The site on this target, a thioredoxin domain protein from Saccharospirillaceae, posed a mixed chemical problem: exposed hydrophobic side chains lay beside charged groups and an open stretch of backbone. A binder had to cover the greasy surface while giving the polar groups partners to replace water.

Target sequence: MHKQLTVWLFSVILAGLSFADVQEGDAFPAFKIPTLDGKVLDTAQLTGRVLYVDFWASWCTTCKESFPILSELNTELQGTNVFFLGINTDEDVALANKFLLKTPVNFLNVSDRTQKIVEFFQPKGFPTAYIVGKDGIVHTVKAGFAGKAKTKALLLELAAQ

Starting binder, a 63-residue minibinder: MEPIEIEVDEALFRRAMRRLLERAREEGDVRVYYVDDDDGDLGVYVVFDDGVVVYIRARRSRR

Co-folded model of the target and the binder:
Amino acid sequence: MHKQLTVWLFSVILAGLSFADVQEGDAFPAFKIPTLDGKVLDTAQLTGRVLYVDFWASWCTTCKESFPILSELNTELQGTNVFFLGINTDEDVALANKFLLKTPVNFLNVSDRTQKIVEFFQPKGFPTAYIVGKDGIVHTVKAGFAGKAKTKALLLELAAQ
Amino acid sequence: MEPIEIEVDEALFRRAMRRLLERAREEGDVRVYYVDDDDGDLGVYVVFDDGVVVYIRARRSRR
Repeated sequence: MHKQLTVWLFSVILAGLSFADVQEGDAFPAFKIPTLDGKVLDTAQLTGRVLYVDFWASWCTTCKESFPILSELNTELQGTNVFFLGINTDEDVALANKFLLKTPVNFLNVSDRTQKIVEFFQPKGFPTAYIVGKDGIVHTVKAGFAGKAKTKALLLELAAQ
Repeated sequence: MEPIEIEVDEALFRRAMRRLLERAREEGDVRVYYVDDDDGDLGVYVVFDDGVVVYIRARRSRR
């Protein structure tokens, strides 16, 4: 005599909290967000540019390694239509400022201190880059840093279109 | 504090709405308030348990 069956038709619901999930092929959302230097960026003003949008946090050690390389890319792509944007997700803006003091960059950074922008995008980890074509469509979502050469080649390709 | 405003196209708006309604039903940590304006634009206020408000607005879709 044996009980054959344990019935777990729905044993799987580990889906994290979802708000949205910005994916490759989506139109890039527009929003206004404070810059770390106390101004406001309206991302609608970036329409028509190729974007490299990097989500990061001060506790992210890989971000510390990639940031100098992103600055090199920003310098090497001067004169193109490419725009680099860092979106910081620290709730304490002082942590973001301390990080950038030790790891300075030459591209704009904004503060998502409520974390609602990052929650809307749902990157899988940090760093995650959203690479947006001139048509405003998310071309690539890259978790981790893909490396300088590959990143530069893609950005130049999108800028030439 | 003023709402965080996010403007999206209709396709992303519909996906966000589906996920928000599912989240409100299953987790109960957000409240969703539909806003119908005179222009026929669609919008929702999302109130989170931490008191932050997000306003999501759909811009008109292309065909």

All structures and effects on binding described here were computed, and none was measured. At the start, the binder's Ile6, Val8, Leu12, Ala16 and Ile56 surrounded the target's Phe120. The binder's Arg15, Arg19 and Arg23 formed salt bridges with the target's Asp26, Asp21 and Glu119, respectively, and its sheet lay against the target's Thr114 and Lys116. Below, residues belong to the binder unless assigned to the target.

## Variant 1: first strand and helix

With E5L, L12W and R15S, predicted binding was much weaker than for the starting design. Trp12 kept leucine's contact with the target's Phe120 and hydrogen-bonded to its Asp26, but Ser15 lost arginine's bonds to the target's Asp26 and Asp21 backbone. Position 5 remained peripheral. The binder shifted, pulling Val8 from the target's Pro29 and Ala16 from its Phe120. Added bulk and lost charge may both have contributed.

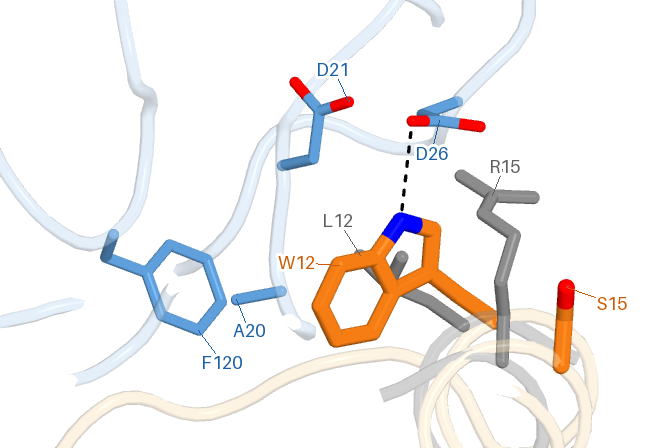
L12W and R15S near target Ala20, Asp21, Asp26 and Phe120, with the old binder overlaid on the new pose (old side chains gray, new orange, target blue). Each close-up shows one of several predicted models, with close polar atoms joined by dashes; the text follows the consensus of the predictions, so the two can differ.

## Variant 2: charges along the helix

L12K, R19E and R23K were predicted to weaken binding severely. No reliable pose emerged, so the new contacts are unknown. Plausibly, lysine suited the target's Phe120 less than leucine had, and glutamate was repelled by the target's Asp21, formerly Arg19's partner.

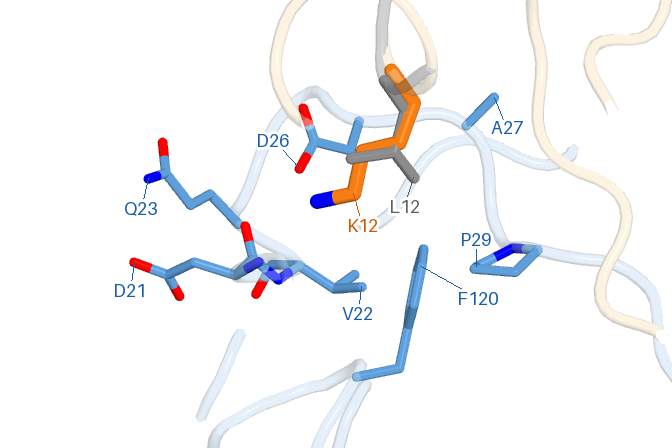
L12K, overlaid on the earlier pose, near target Asp26, Pro29 and Phe120.

## Variant 3: sheet and loop

Predicted binding fell sharply with I4Y, D9Q and I56F. The contacts did not explain this: each position kept its partners, and Tyr4 added a hydrogen bond to the target's Thr114. The aromatic rings may have fitted less well than the isoleucines, or the loop may have needed aspartate.

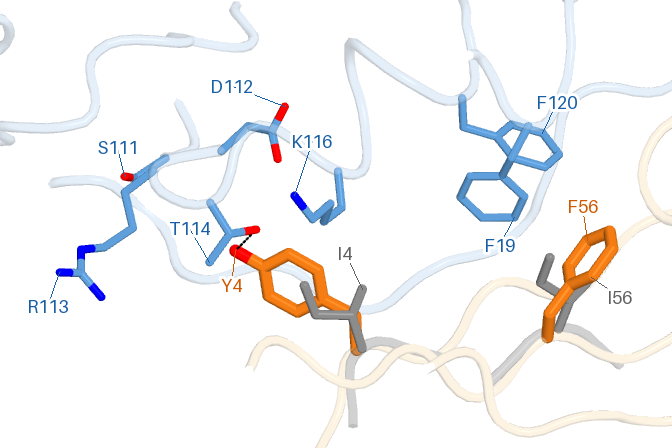
I4Y and I56F near target Phe19, Thr114, Lys116 and Phe120.

## Variant 4: two glutamates

E5L and E27M left predicted binding essentially unchanged, and the starting design stayed in place. Position 5 only grazed the target's Ala30, Phe31 and Lys32 either way, and position 27 had no lasting contact. This suggested that E5L was not the main problem in variant 1.

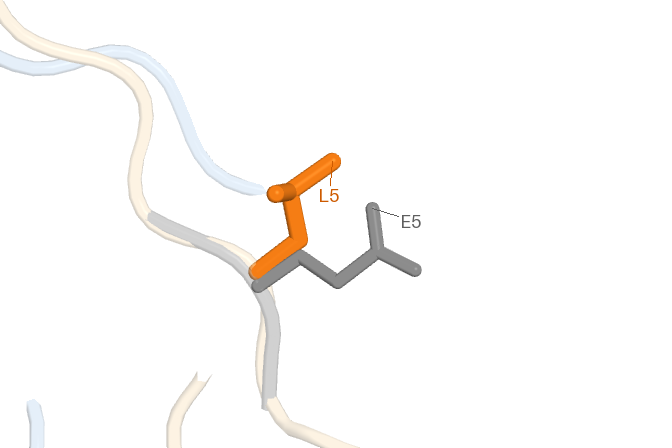
E5L, with no target residue close enough to draw.

## Variant 5: helix and a loop

With L20Y and D37S, predicted binding was stronger, making this the best design so far. Leu20 had touched the target's Phe19, whereas Tyr20 rested against its Glu119 and hydrogen-bonded to it. Arg19 also engaged the target's Glu119, through both a salt bridge and the backbone, and reached its Gln122. Phe48 and Ile56 left the target's Phe19.

A ring carrying a hydroxyl suits glutamate, since it can cover the carbon stem and bond to the carboxylate. Position 37 made no steady contact, so tyrosine was the likelier cause, though it was not tested alone. Both mutations were carried forward.

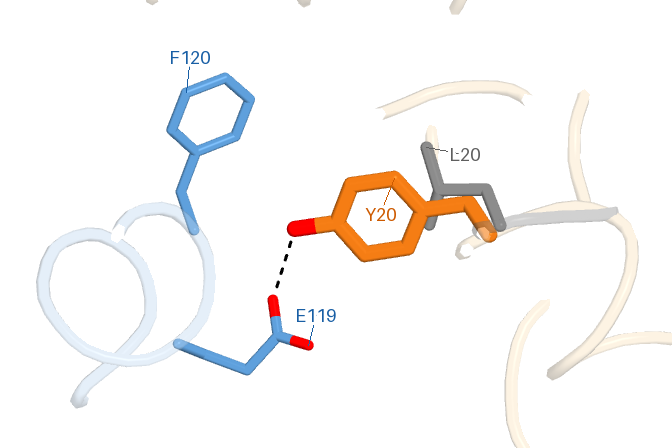
L20Y beside target Glu119 and Phe120, with the old binder overlaid on the new pose.

## Variant 6: third and fourth strands

Predicted binding held level after L42P and V52N, which were not kept. Position 42 was off the interface, and Asn52 touched the target's Thr114 and Lys116 as valine had. These polar neighbors apparently did not require a hydrophobic partner there.

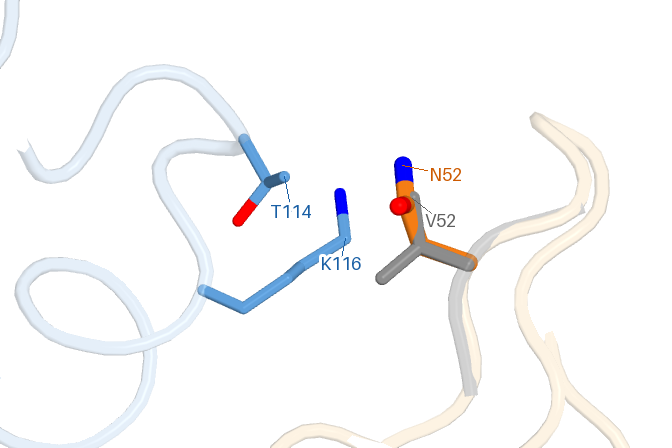
V52N beside target Thr114 and Lys116.

## Variant 7: positions 3 and 14

P3V and R14E made no appreciable difference to predicted binding and were set aside. Neither position held onto the target before or after, which probably explains why even a charge reversal was tolerated.

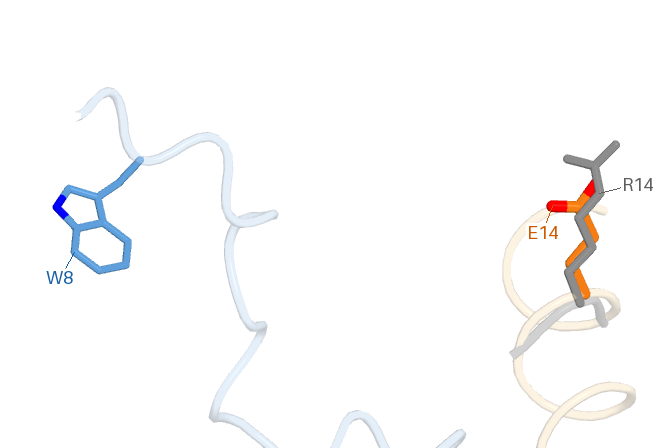
R14E with target Trp8.

## Variant 8: neighboring helix positions

R19Y and Y20M reduced predicted binding relative to variant 5. Both positions gave up the target's Glu119: Tyr19 lay along the target's Ser18 to Asp21, and Met20 touched its Phe19. These contacts seemingly did not repay the lost salt bridge and hydrogen bonds.

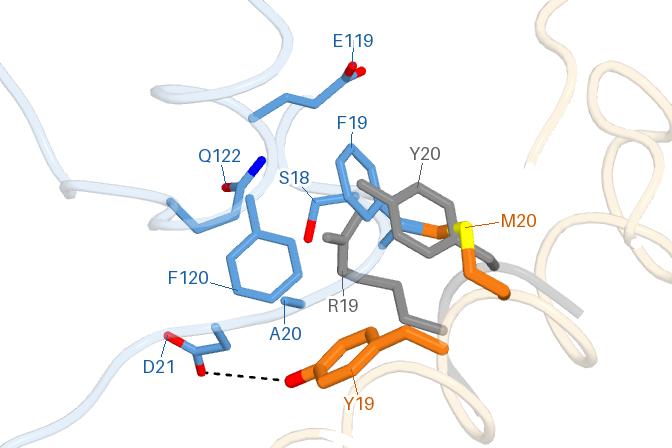
R19Y and Y20M near target Phe19, Asp21, Glu119 and Gln122.

## Variant 9: positions 14 and 18

With R14E and R18A, predicted binding stayed about the same, so variant 5 remained the best design so far. Neither arginine had a steady partner, nor did the replacements. Positive charge on the helix evidently mattered little at these positions.

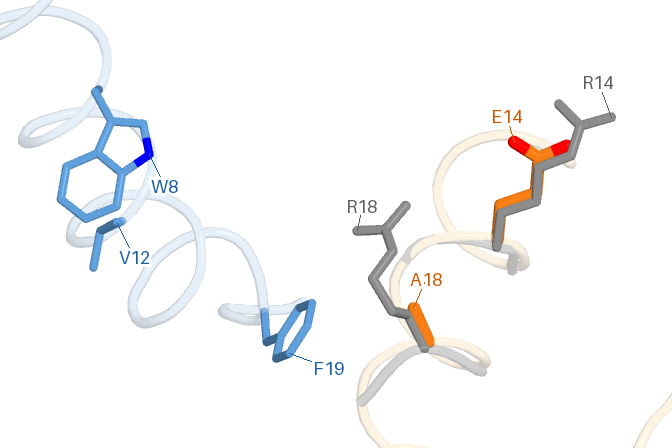
R14E and R18A with target Trp8, Val12 and Phe19.

## Variant 10: end of the first strand

E7M and V8D were predicted to weaken binding greatly. The binder could no longer be placed with confidence. Glu7 had bonded to the target's Ala30 through its backbone, which methionine could also do. Val8 had nestled against the target's Pro29 and Phe120, where burying a carboxylate would be costly, making V8D the stronger suspect.

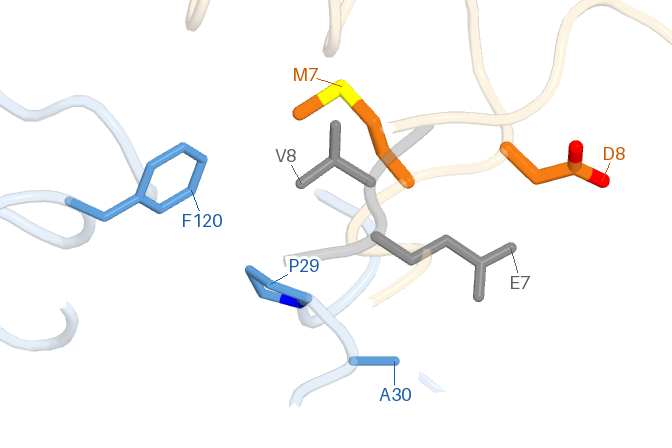
E7M and V8D, overlaid on the earlier pose, near target Pro29, Ala30 and Phe120.

## Variant 11: positions 3, 14 and 52

Combining P3V, R14E and V52N left predicted binding unchanged, and none was adopted. Positions 3 and 14 stayed clear of the target. Asn52 touched the target's Thr114 but no longer its Lys116, while Glu2 reached its Thr114 and Ile4 its Ile117, apparently an even trade.

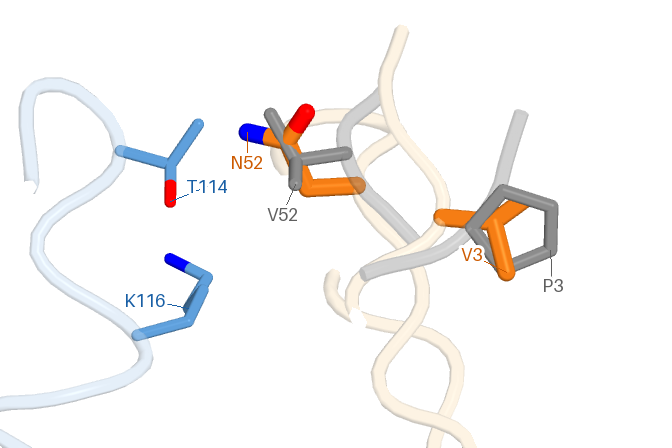
P3V and V52N with target Thr114 and Lys116.

## Variant 12: along the helix

Predicted binding was much reduced by L12I, R18Y and Y20E. Ile12 still reached the target's Phe120, and also its Asp26, while position 18 remained unengaged. Glu20 lost tyrosine's hold on the target's Glu119, probably through like-charge repulsion. The salt bridges from Arg19 to the target's Glu119 and from Asp50 to its Lys116 also disappeared.

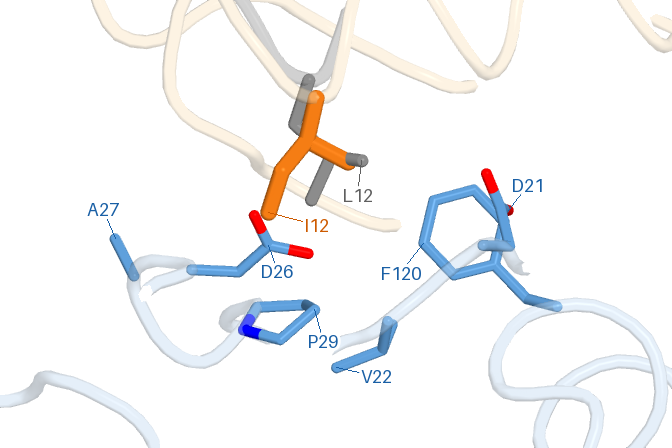
L12I near target Val22, Asp26 and Phe120.

## Variant 13: positions 15 and 25

R15Y and R25Q gave far weaker predicted binding. Tyr15 merely touched the target's Ala20, giving up arginine's salt bridge to its Asp26 and hydrogen bond to its Asp21 backbone. Position 25 had no steady partner, so the loss most likely came from position 15.

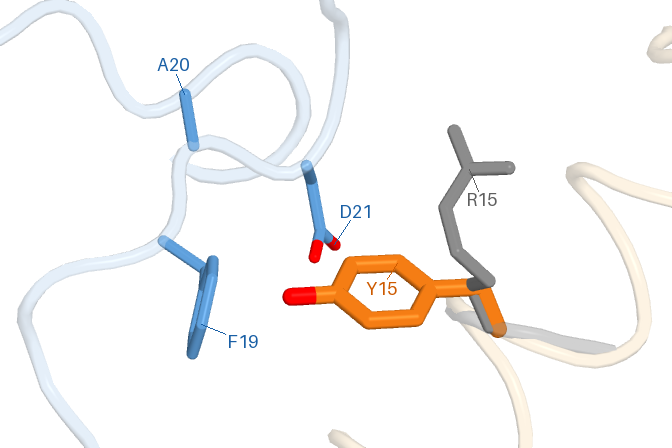
R15Y near target Phe19, Ala20 and Asp21, with the old binder overlaid on the new pose.

## Variant 14: three aromatic residues

With D9F, R19Y and F48W, predicted binding dropped steeply. No trustworthy pose remained to interpret. Arg19's bonds to the target's Glu119 were at stake, but variant 8 had carried R19Y with a smaller loss. The new rings at position 9, near the target's Ala27, or position 48, against its Lys116, may have added to the damage.

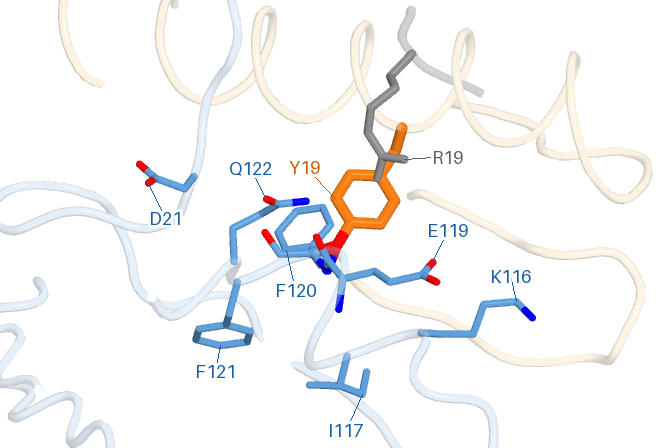
R19Y near target Asp21, Glu119, Phe120 and Gln122.

## Variant 15: positions 5 and 15

E5Q and R15I were predicted to weaken binding substantially. Gln5 stayed peripheral, while Ile15 lost arginine's links to the target's Asp21 and Asp26 and found no replacement. Since position 5 had tolerated leucine, this again implicated the missing arginine.

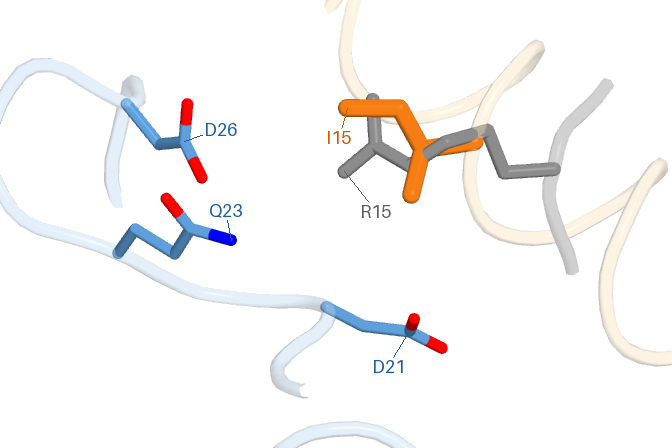
R15I near target Asp21, Gln23 and Asp26.

## Variant 16: helix and fourth strand

Predicted binding was far weaker with R15Q, R19E and V54I. Gln15 hydrogen-bonded to the target's Asp21 but lacked the salt bridge to its Asp26, suggesting that polarity could not replace charge. Glu19 left the target's Glu119 for the backbone of its Phe19 and Ala20. The binder moved, detaching Tyr20 from the target's Glu119, although Ile54 kept valine's contact with its Lys116.

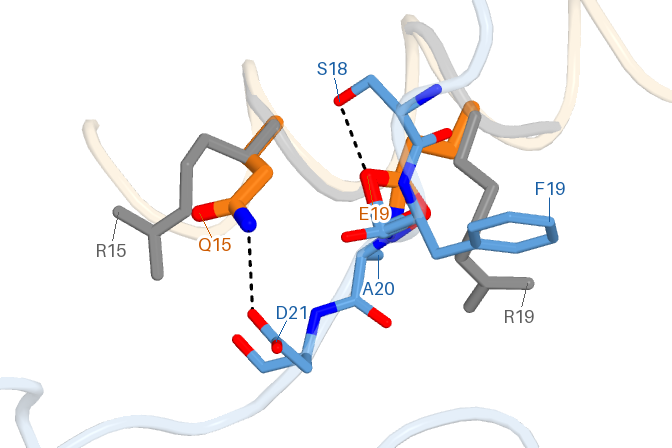
R15Q and R19E near target Ser18 to Asp21, with the old binder overlaid on the new pose.

## Variant 17: strand, loop and helix

I6F, D9V and R19K caused a large fall in predicted binding. The pose was too uncertain to assign blame. Phenylalanine may have crowded the space Ile6 filled against the target's Ile117 and Phe120. Lysine preserved the charge facing the target's Glu119 but offers fewer hydrogen-bond donors than arginine, and valine removed the loop's aspartate.

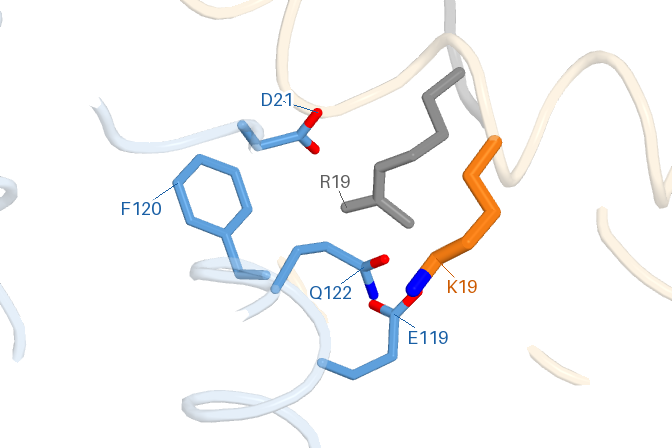
R19K, overlaid on the earlier pose, near target Asp21, Glu119 and Gln122.

## Variant 18: first and third strands

With P3V, E7A and V44A, predicted binding was improved over variant 5, and all three were kept. Ala7 retained the backbone hydrogen bond to the target's Ala30, while positions 3 and 44 remained off the interface. Leu12 gained contact with the target's Val22, and Asp9 hydrogen-bonded to its Ala27 backbone despite nearing its like-charged Asp26. P3V had appeared in neutral variants, so the alanines may have let the binder settle differently, but neither was isolated.

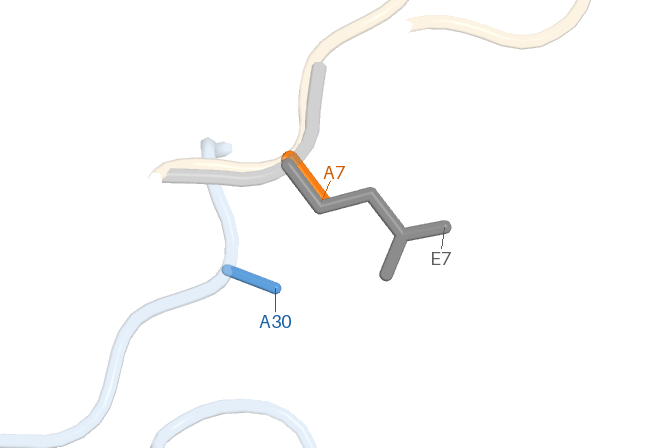
E7A beside target Ala30.

## The resulting design

Variant 18 was the best overall, carrying P3V, E7A, L20Y, D37S and V44A. Its modelled interface was confident, and its predicted binding was much stronger than at the start.

Final sequence: MEVIEIAVDEALFRRAMRRYLERAREEGDVRVYYVDSDDGDLGAYVVFDDGVVVYIRARRSRR

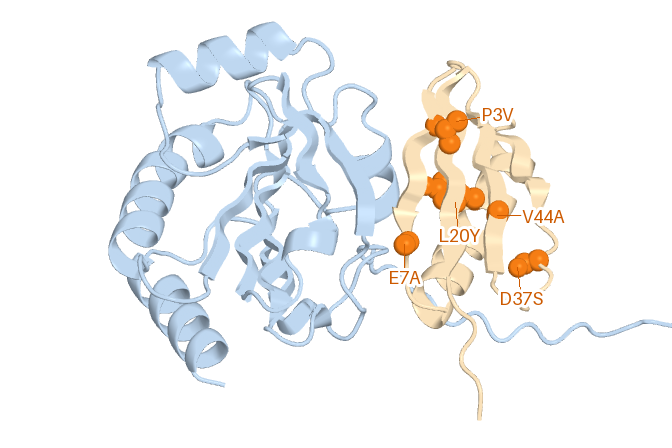
The final complex, with the target pale blue, the binder pale orange and the side chains changed from the start as orange spheres.

## What the target wanted

The predictions favored a hydrophobic cluster around the target's Phe120, supplied by Ile6, Val8, Leu12, Ala16 and Ile56, with arginines meeting the acids beside it. Arg15 paired with the target's Asp26 and Arg19 with its Asp21 and Glu119, and every variant replacing either fared worse. Tyr20 and Arg23 also held the target's Glu119. Ile4, Phe48, Asp50 and Val54 flanked the target's Lys116, and position 7 bonded to its Ala30 through the backbone, needing no more than alanine.

The predictions disfavored acids at positions 19 and 20, charges within the hydrophobic cluster, larger aromatic rings at positions 4, 6, 12, 48 and 56, and replacing Asp9, although all of these were tested only alongside other mutations. Positions 3, 5, 14, 18, 27 and 52 tolerated change, leaving room for adjustment while the hydrophobic cluster and its charged rim stayed intact.